A tryptophan in a loop near the N terminus is the landmark of this site on the gamma-butyrobetaine hydroxylase-like N-terminal domain-containing protein. The binder is an antibody Fv. Every structure and outcome described here comes from computational prediction, not measurement.

Target: MGDVWPTELRVSKDRHHLVVSFNDGASFDLSAEMLRVLSPSAEVQGHGPGQKITVPGKRNVGIMSMTPTGNYAVRIGFDDMHDTGIFTWTYLRELGEKGPELFAAYEAELKEKGLSRDVAGKPR

Starting design: VH: QVQLQESGPGLVKPSQTLSLTCSFSGFSLDNVLVAVGWIRQPSGKGLEWLAHIAGFDWKKYNPSLKSRLTISKDTSKNQVSLKITSVTAADTAVYFCAHVRLLMMAFDYWGQGTLVTVSS VL: DIQMTQSTSSLSASVGDRVTITCRASQSNKFSFNWYQQKPGKAVKLLIYYASSLQSGVPSRFSGSGSGTDYTLTISSLQQEDFATYFCQQGNNFPTTFGQGTKLEIK

Predicted complex (target, then binder):
């Protein structure tokens, strides 16, 4: 990321939101669910085009950890034990700018595959 | 406006524990990219980073002093504390706390400093 | 630990002079290479971050340059209030370290 970098990374008290603010004044509220299901991890994205996995059941996922990685990214850990996603500043910005479209596409894909944002078979 | 203020004991006897408090305003420690750090300066000498603490209770210590240092925060009071155990005359210095922008490790706002003298 | 060497510990100059202070790091890069000013009785002040970016509120007569291991702070026309001690600092390699300082004095 050339001359644009984040100045704030704040996790909400309920751990369901990440606020990312940049030095050019842009600011985005990213849901933990969106971050989880659009994680850049190979576990989610695969190793090439068309290998992406539609991850269900993440409506209530929370952010558990945030570990800066060098000066270009942050590793985000979730309370479902997914912690392999390294989110670059560029990718966080893309999620901020295109998040509504990307999440709508994800919801449509869940419906097409008969999947849900909700956890199946949860304990009573 | 970011402001920081150190408070400390002034005089500490050798072998005792030095306790310092940084009170701050104009920001909060809920930002993963912002920390409060401690830096010291012995008289006529250079600056030595000691420790910093950031959001999600992320802590780092200078390895040369790590066994003697404890940093903590009280977010309800906007305070950060540093303890240094087993002090000697070599710990005599002006102690500063500072706001830290972690991506560049830039100490962009400093307190005025507090002198701590270790003497019998 | 990364050793930061400011080859000159004291430098004499007159008001109006162009002053250059140098710093060598055994390893670093410009992303986390910063310059500070310290005056007696005052808080330490960040002048330059990212090797060449001017901190808000710092006069434009201050500039920074360099990359790799060699960095320079320049004051283009020295003012009375610029007599102080100047420190370089790196944060690319843990732990962050400071140079020993260069005291700028009235000639």
């Amino acid at each position: 990321m050339g001359d644009v970098w984040p100045t704030e990374l704040r996790v909400s008290k309920d751990r369901h939101h990440l606020v990312v603010s940049f030095n050019d004044g842009a600011s985005f509220d990213l849901s933990a669910e969106m971050l989880r299901v659009l994680s850049p991890s190979a576990e989610v994205q695969g190793h090439g085009p068309g290998q992406k996995i539609t991850v269900p059941g993440k409506r209530n996922v929370g952010i558990m950890s945030m570990t800066p990685t060098g000066n270009y990214a942050v590793r985000i850990g979730f309370d479902d034990m997914h912690d392999t996603g390294i989110f670059t500043w560029t990718y966080l910005r893309e999620l901020g700018e295109k998040g509504p479209e990307l999440f709508a596409a994800y919801e449509a894909e869940l419906k097409e595959k008969g999947l849900s944002r909700d956890v199946a078979g949860k304990p009573r | 406006q970011v402001q920081l203020q150190e408070s400390g004991p002034g005089l500490v006897k050798p072998s005792q524990t030095l306790s310092l408090t940084c009170s701050f305003s104009g920001f909060s420690l809920d930002n993963v990219l912002v920390a409060v750090g401690w830096i010291r300066q012995p008289s006529g000498k250079g600056l030595e980073w000691l420790a910093h603490i950031a959001g999600f209770d992320w802590k780092k210590y200078n390895p040369s002093l790590k066994s003697r240092l404890t940093i903590s925060k009280d977010t309800s009071k906007n305070q950060v504390s540093l303890k240094i155990t087993s002090v000697t005359a070599a710990d005599t210095a002006v102690y500063f706390c500072a706001h830290v922008r972690l991506l560049m490790m830039a100490f962009d706002y400093w307190g005025q400093g507090t002198l701590v003298t270790v003497s019998s | 630990d990364i050793q930061m060497t400011q080859s000159t510990s004291s430098l004499s100059a007159s008001v109006g002079d162009r002053v250059t202070i140098t710093c060598r790091a055994s390893q670093s890069n410009k992303f986390s290479f910063n310059w500070y000013q310290q005056k007696p009785g005052k808080a330490v002040k960040l002048l330059i971050y990212y090797a060449s970016s001017l901190q808000s509120g710092v006069p434009s007569r201050f500039s920074g340059s360099g990359s790799g291991t060699d960095y320079t702070l320049t004051i283009s026309s020295l003012q009375q209030e610029d007599f102080a001690t100047y420190f370089c600092q790196q944060g690319n390699n843990f732990p962050t370290t400071f140079g020993q300082g260069t005291k700028l004095e009235i000639k």

Numbering is sequential along each chain. The target's tryptophan, Trp5, meets CDR-H3 and the light chain. CDR-H1 follows the target strand from Thr7 to Arg10, with heavy Val32 pairing backbone to backbone with Leu9, while CDR-H2 covers the strand from Met64 to Pro68. Each trial is compared with the reference, the best design so far.

## Trial 1: heavy D30Y

Heavy Asp30, in CDR-H1, forms a salt bridge with target Arg10. What happens when tyrosine replaces it?

Result: Predicted affinity is far lower, and the starting design remains the reference. Tyr30 only grazes target Leu9, Arg10 and Val11, and neighbouring heavy Asn31 loses its hydrogen bond to the target's Thr7 backbone. Removing the charge pair probably loosens the loop's hold on the strand.

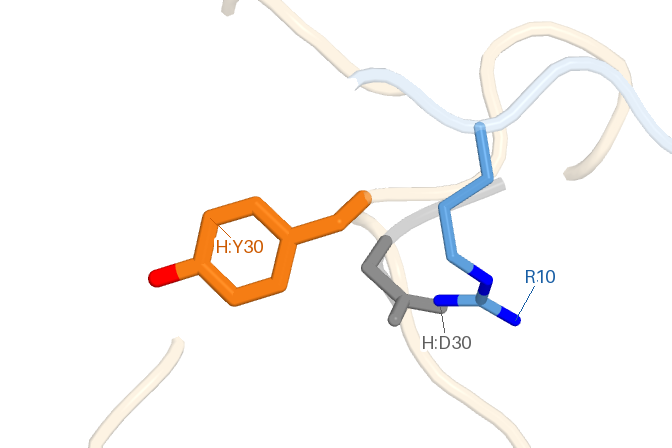
Heavy D30Y beside target Arg10, with the old side chain gray, the new one orange and the target blue. Here and below, any dashes link polar atoms that lie close in one sampled model; the discussion ignores those that don't recur across predictions.

## Trial 2: heavy S28D/F56Y

Heavy Ser28 (CDR-H1) hydrogen-bonds to target Arg10, and heavy Phe56 (CDR-H2) lies against target Val11 and Met64 to Met66. What do an added charge and a ring hydroxyl do?

Result: The pair is predicted to be tolerated, without gain, and is not kept. Asp28 forms a salt bridge with Arg10 while heavy Asp30 loses its own, and Tyr56 keeps its neighbours except Met64. One bridge seems simply to replace another.

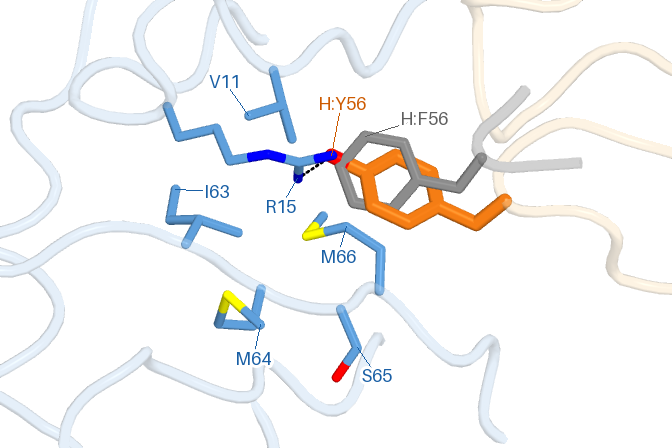
Heavy F56Y with target Val11, Arg15 and Ile63 to Met66.

## Trial 3: heavy S28P/A106K

Proline removes the hydroxyl that links heavy Ser28 to target Arg10, and lysine replaces heavy Ala106 (CDR-H3), which has no stable target contact. How does the design fare?

Result: This is a predicted gain, and the design becomes the reference. Pro28 only brushes Arg10, and Lys106 finds no lasting partner on the target, so contacts do not explain it. Proline may stiffen CDR-H1, but neither mutation can be credited alone.

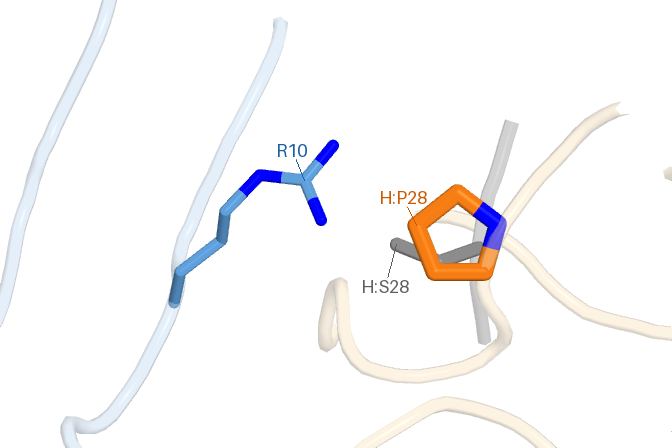
Heavy S28P beside target Arg10.

## Trial 4: heavy W58F

Heavy Trp58, in CDR-H2, rests on target Thr67 and Pro68. How does a smaller aromatic ring compare?

Result: The mutation is predicted to be advantageous and is carried forward. Phe58 touches the same residues. Aromatic faces stack well against proline, and the smaller ring may fit more comfortably, though the contacts alone show no cause.

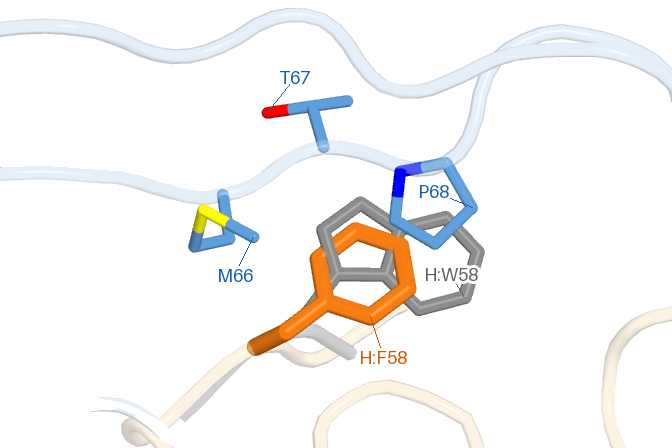
Heavy W58F with target Met66, Thr67 and Pro68.

## Trial 5: heavy N31L

Heavy Asn31, in CDR-H1, hydrogen-bonds to the target backbone at Thr7 and Leu9 and touches Glu8 and Arg10. What follows from a nonpolar side chain of similar size?

Result: Predicted affinity is lower, so the reference stands. Leu31 still touches Glu8 and Arg10, but its side chain cannot hydrogen-bond to the strand. That loss probably outweighs a new bond between light Asn92 and target Asn71.

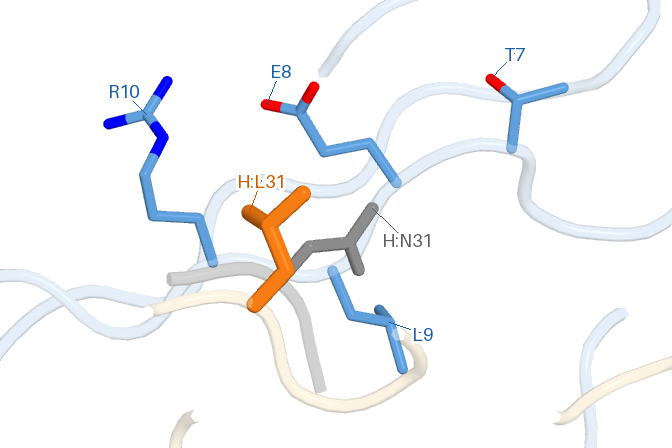
Heavy N31L along target Thr7 to Arg10.

## Trial 6: heavy F58W/M104L

Heavy Phe58 contacts target Thr67 and Pro68, and heavy Met104 (CDR-H3) leans on target Trp5. What if the first returns to tryptophan and the second becomes leucine?

Result: The pair is predicted to be damaging and is dropped. Both positions keep their partners, and light Tyr50 gains contact with Trp5. Tryptophan is the likelier cause, since it undoes the gain of trial 4.

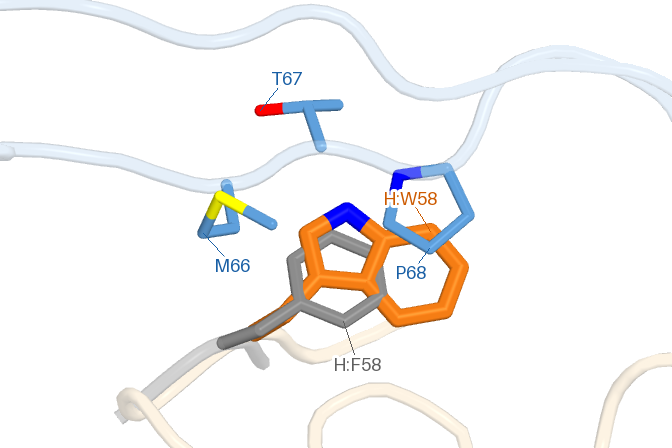
Heavy F58W with target Met66, Thr67 and Pro68.

## Trial 7: heavy M104L

Here branched leucine replaces flexible heavy Met104 against target Trp5, with heavy Phe58 left in place. What does it do alone?

Result: Predicted affinity is essentially unchanged, and the reference keeps methionine. Leu104 only skims Trp5, suggesting that close contact from this position is dispensable. This also supports Trp58 as the source of the previous loss.

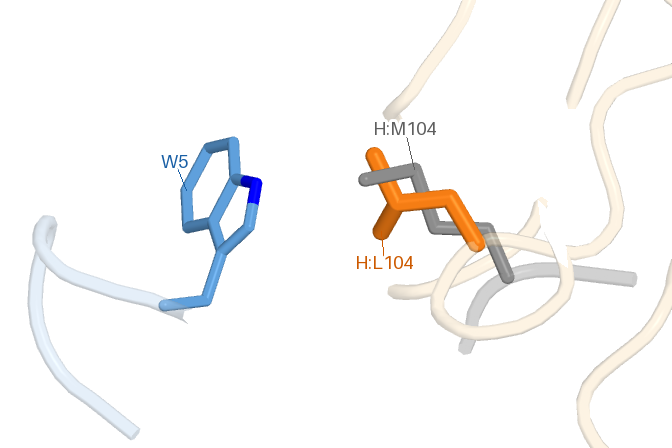
Heavy M104L beside target Trp5.

## Trial 8: heavy M104L, light P95R

The same replacement of heavy Met104, next to target Trp5, now comes with arginine for light Pro95, a CDR-L3 residue without persistent target contact. What does the combination do?

Result: Predicted affinity is higher, and both mutations enter the reference. Arg95 does not engage the target steadily, but adjacent light Phe94 now reaches target Pro68 and Gly70, while heavy Leu104 and light Tyr50 sit against Trp5. Since M104L alone is neutral, P95R appears responsible, by itself or together with the leucine. Removing proline may let CDR-L3 reposition Phe94.

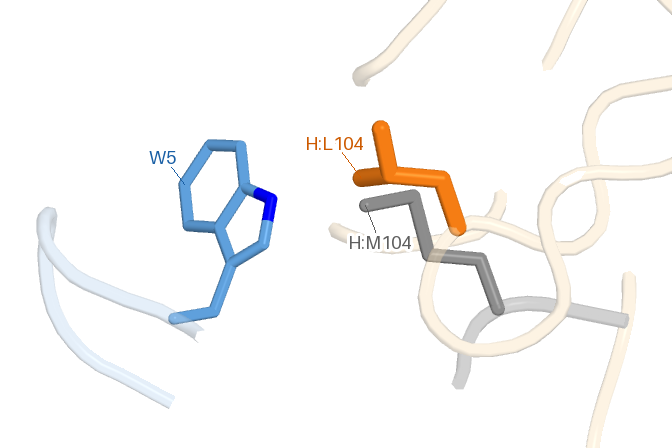
Heavy M104L, one of this trial's mutations, with target Trp5.

## Trial 9: heavy N31Y, light F94Q

Heavy Asn31 bonds to the backbone of target Thr7 and Leu9, and light Phe94 covers target Pro68 and Gly70. What happens when the amide becomes an aromatic and the aromatic an amide?

Result: The predicted loss is large, and neither is kept. Tyr31 hydrogen-bonds to target Glu8 in place of the backbone bonds, Gln94 hardly reaches Pro68, and light Phe31 and Tyr50 leave target Trp5. Both chains probably suffer, though their shares cannot be separated.

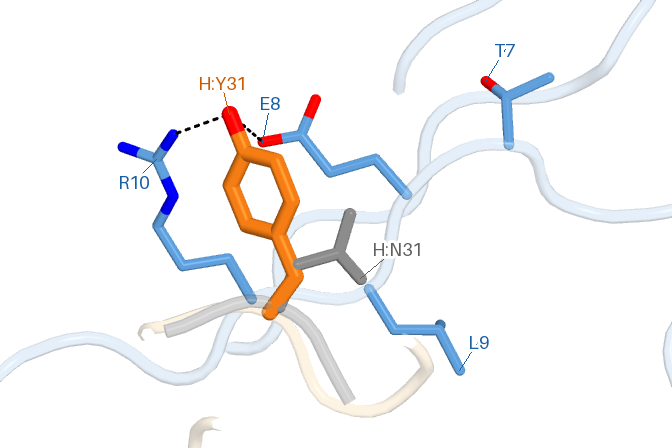
Heavy N31Y along target Thr7 to Arg10.

## Trial 10: heavy L103Y

Heavy Leu103, in CDR-H3, nestles among target Trp5, Pro6 and Trp89. How does tyrosine fare there?

Result: It is predicted to be tolerated, with no advantage, so leucine stays. Tyr103 keeps those contacts and adds a hydrogen bond to the backbone of target Asn71, while light Phe31 loses Trp5. The new bond may only repay the cost of taking the hydroxyl out of water.

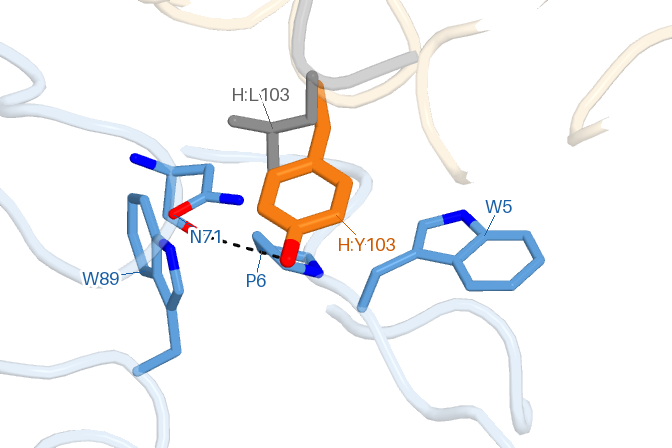
Heavy L103Y among target Trp5, Pro6, Asn71 and Trp89.

## Trial 11: heavy L33G/R101L

Heavy Leu33 (CDR-H1) lies against target Pro6 and Leu9, and heavy Arg101 (CDR-H3) just brushes target Thr7. What comes of removing one side chain and making the other nonpolar?

Result: The pair is predicted to be severely damaging, and the reference holds. Gly33 scarcely meets Leu9, and Leu101 remains marginal at Thr7. Heavy Asn31 trades its bonds to the target backbone at Thr7 and Leu9 for one at Val11. Glycine plausibly lets CDR-H1 slip, although R101L may contribute.

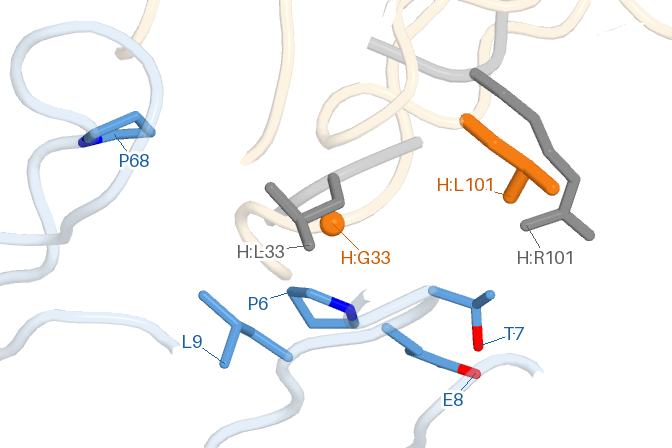
Heavy L33G/R101L with target Pro6 to Leu9 and Pro68.

## Trial 12: heavy F56N

In the reference, heavy Phe56 spreads across target Val11, Arg15 and Ile63 to Met66. What is the effect of a small polar residue?

Result: Predicted affinity is about level, and phenylalanine is retained. Asn56 gives up the broad contact but hydrogen-bonds to the backbone of Met66, while heavy Leu103 and light Phe31 pick up target Asn71. These additions may compensate for the ring.

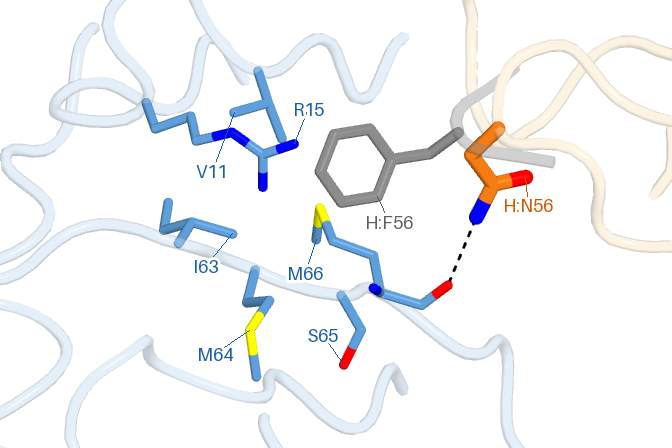
Heavy F56N with target Val11, Arg15 and Ile63 to Met66.

## Trial 13: heavy L33I/F58M

Heavy Leu33 touches target Pro6 and Leu9, and heavy Phe58 sits on target Pro68. What happens when both change shape but remain hydrophobic?

Result: There is a predicted loss, and the pair is set aside. Ile33 adds target Thr7 and Glu8 to its neighbours, and Met58 still meets Pro68, so contacts do not account for it. Branching near the backbone at 33 or losing the flat ring at 58 could be responsible.

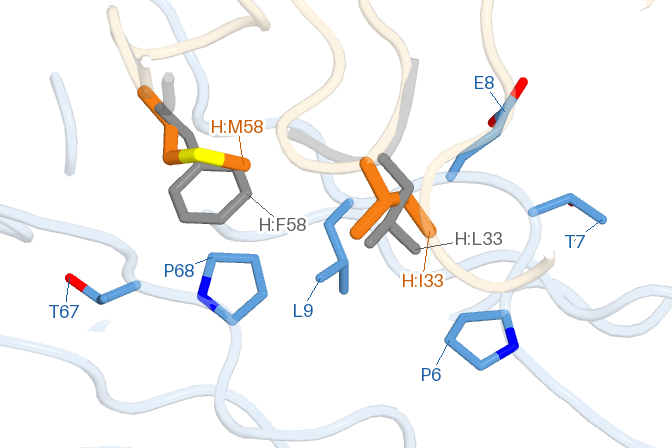
Heavy L33I/F58M with target Pro6 to Leu9, Thr67 and Pro68.

## Trial 14: light F31Y/Y50N

Light Phe31 (CDR-L1) contacts target Met1 and Trp5, and light Tyr50 (CDR-L2) also meets Trp5. How do more polar replacements compare?

Result: They are predicted to be tolerated, leaving the reference as it is. Tyr31 lies against target Asn71 instead, Asn50 has no consistent contact, and heavy Leu104 loses Trp5. These contacts around Trp5 apparently contribute little, or the new one offsets them.

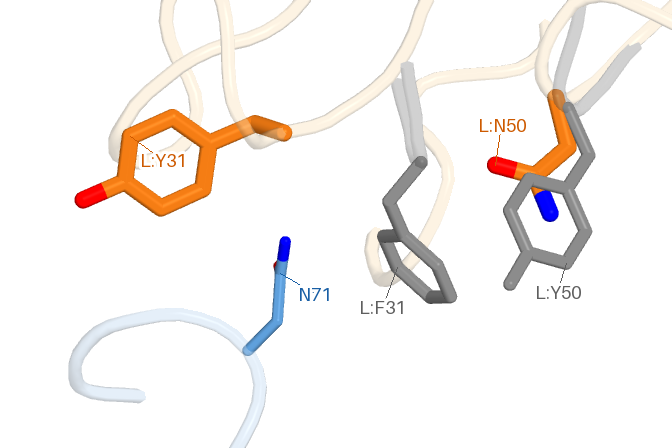
Light F31Y/Y50N near target Asn71, with the old binder laid onto the new pose.

## The final design

The best design is the reference from trial 8, carrying heavy S28P/W58F/M104L/A106K and light P95R. Its predicted affinity is far higher than that of the start, and its interface is modelled with confidence.

Final design: VH: QVQLQESGPGLVKPSQTLSLTCSFSGFPLDNVLVAVGWIRQPSGKGLEWLAHIAGFDFKKYNPSLKSRLTISKDTSKNQVSLKITSVTAADTAVYFCAHVRLLLMKFDYWGQGTLVTVSS VL: DIQMTQSTSSLSASVGDRVTITCRASQSNKFSFNWYQQKPGKAVKLLIYYASSLQSGVPSRFSGSGSGTDYTLTISSLQQEDFATYFCQQGNNFRTTFGQGTKLEIK

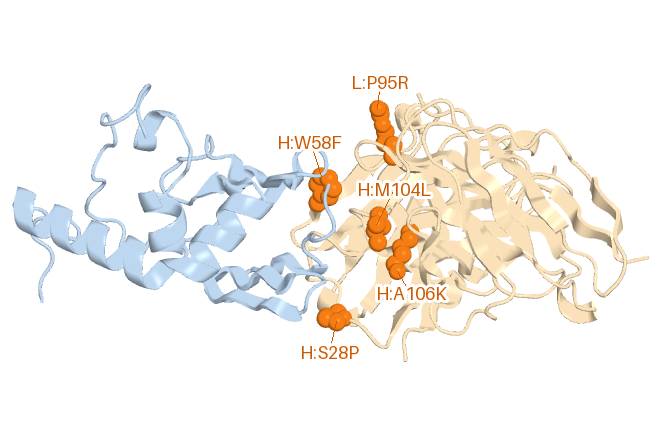
The whole final complex, with the target pale blue, the binder pale orange and side chains that differ from the start as orange spheres.

## What this target wants

Above all, the predictions favor a CDR-H1 fitted to the target strand from Thr7 to Arg10. That means an acidic partner for Arg10, here heavy Asp30, an amide at heavy 31 to bond with the backbone, backbone pairing through heavy Val32, and leucine at heavy 33 against target Pro6 and Leu9.

At target Pro68, they favor phenylalanine over tryptophan at heavy 58, probably helped by light Phe94 when Arg95 follows it. The target's Trp5, Pro6 and Trp89 patch accepts leucine or tyrosine at heavy 103. Heavy 56 and 104 and light 31 and 50 allow some variation, and heavy Pro28 and Lys106 are favored as a pair despite little direct contact.

The changes to avoid, by these predictions, are those that leave Arg10 without a countercharge or remove the backbone bonds of heavy Asn31. Glycine or isoleucine at heavy 33, methionine at heavy 58, leucine at heavy 101 and glutamine at light 94 are also suspect, though each appears only alongside another mutation.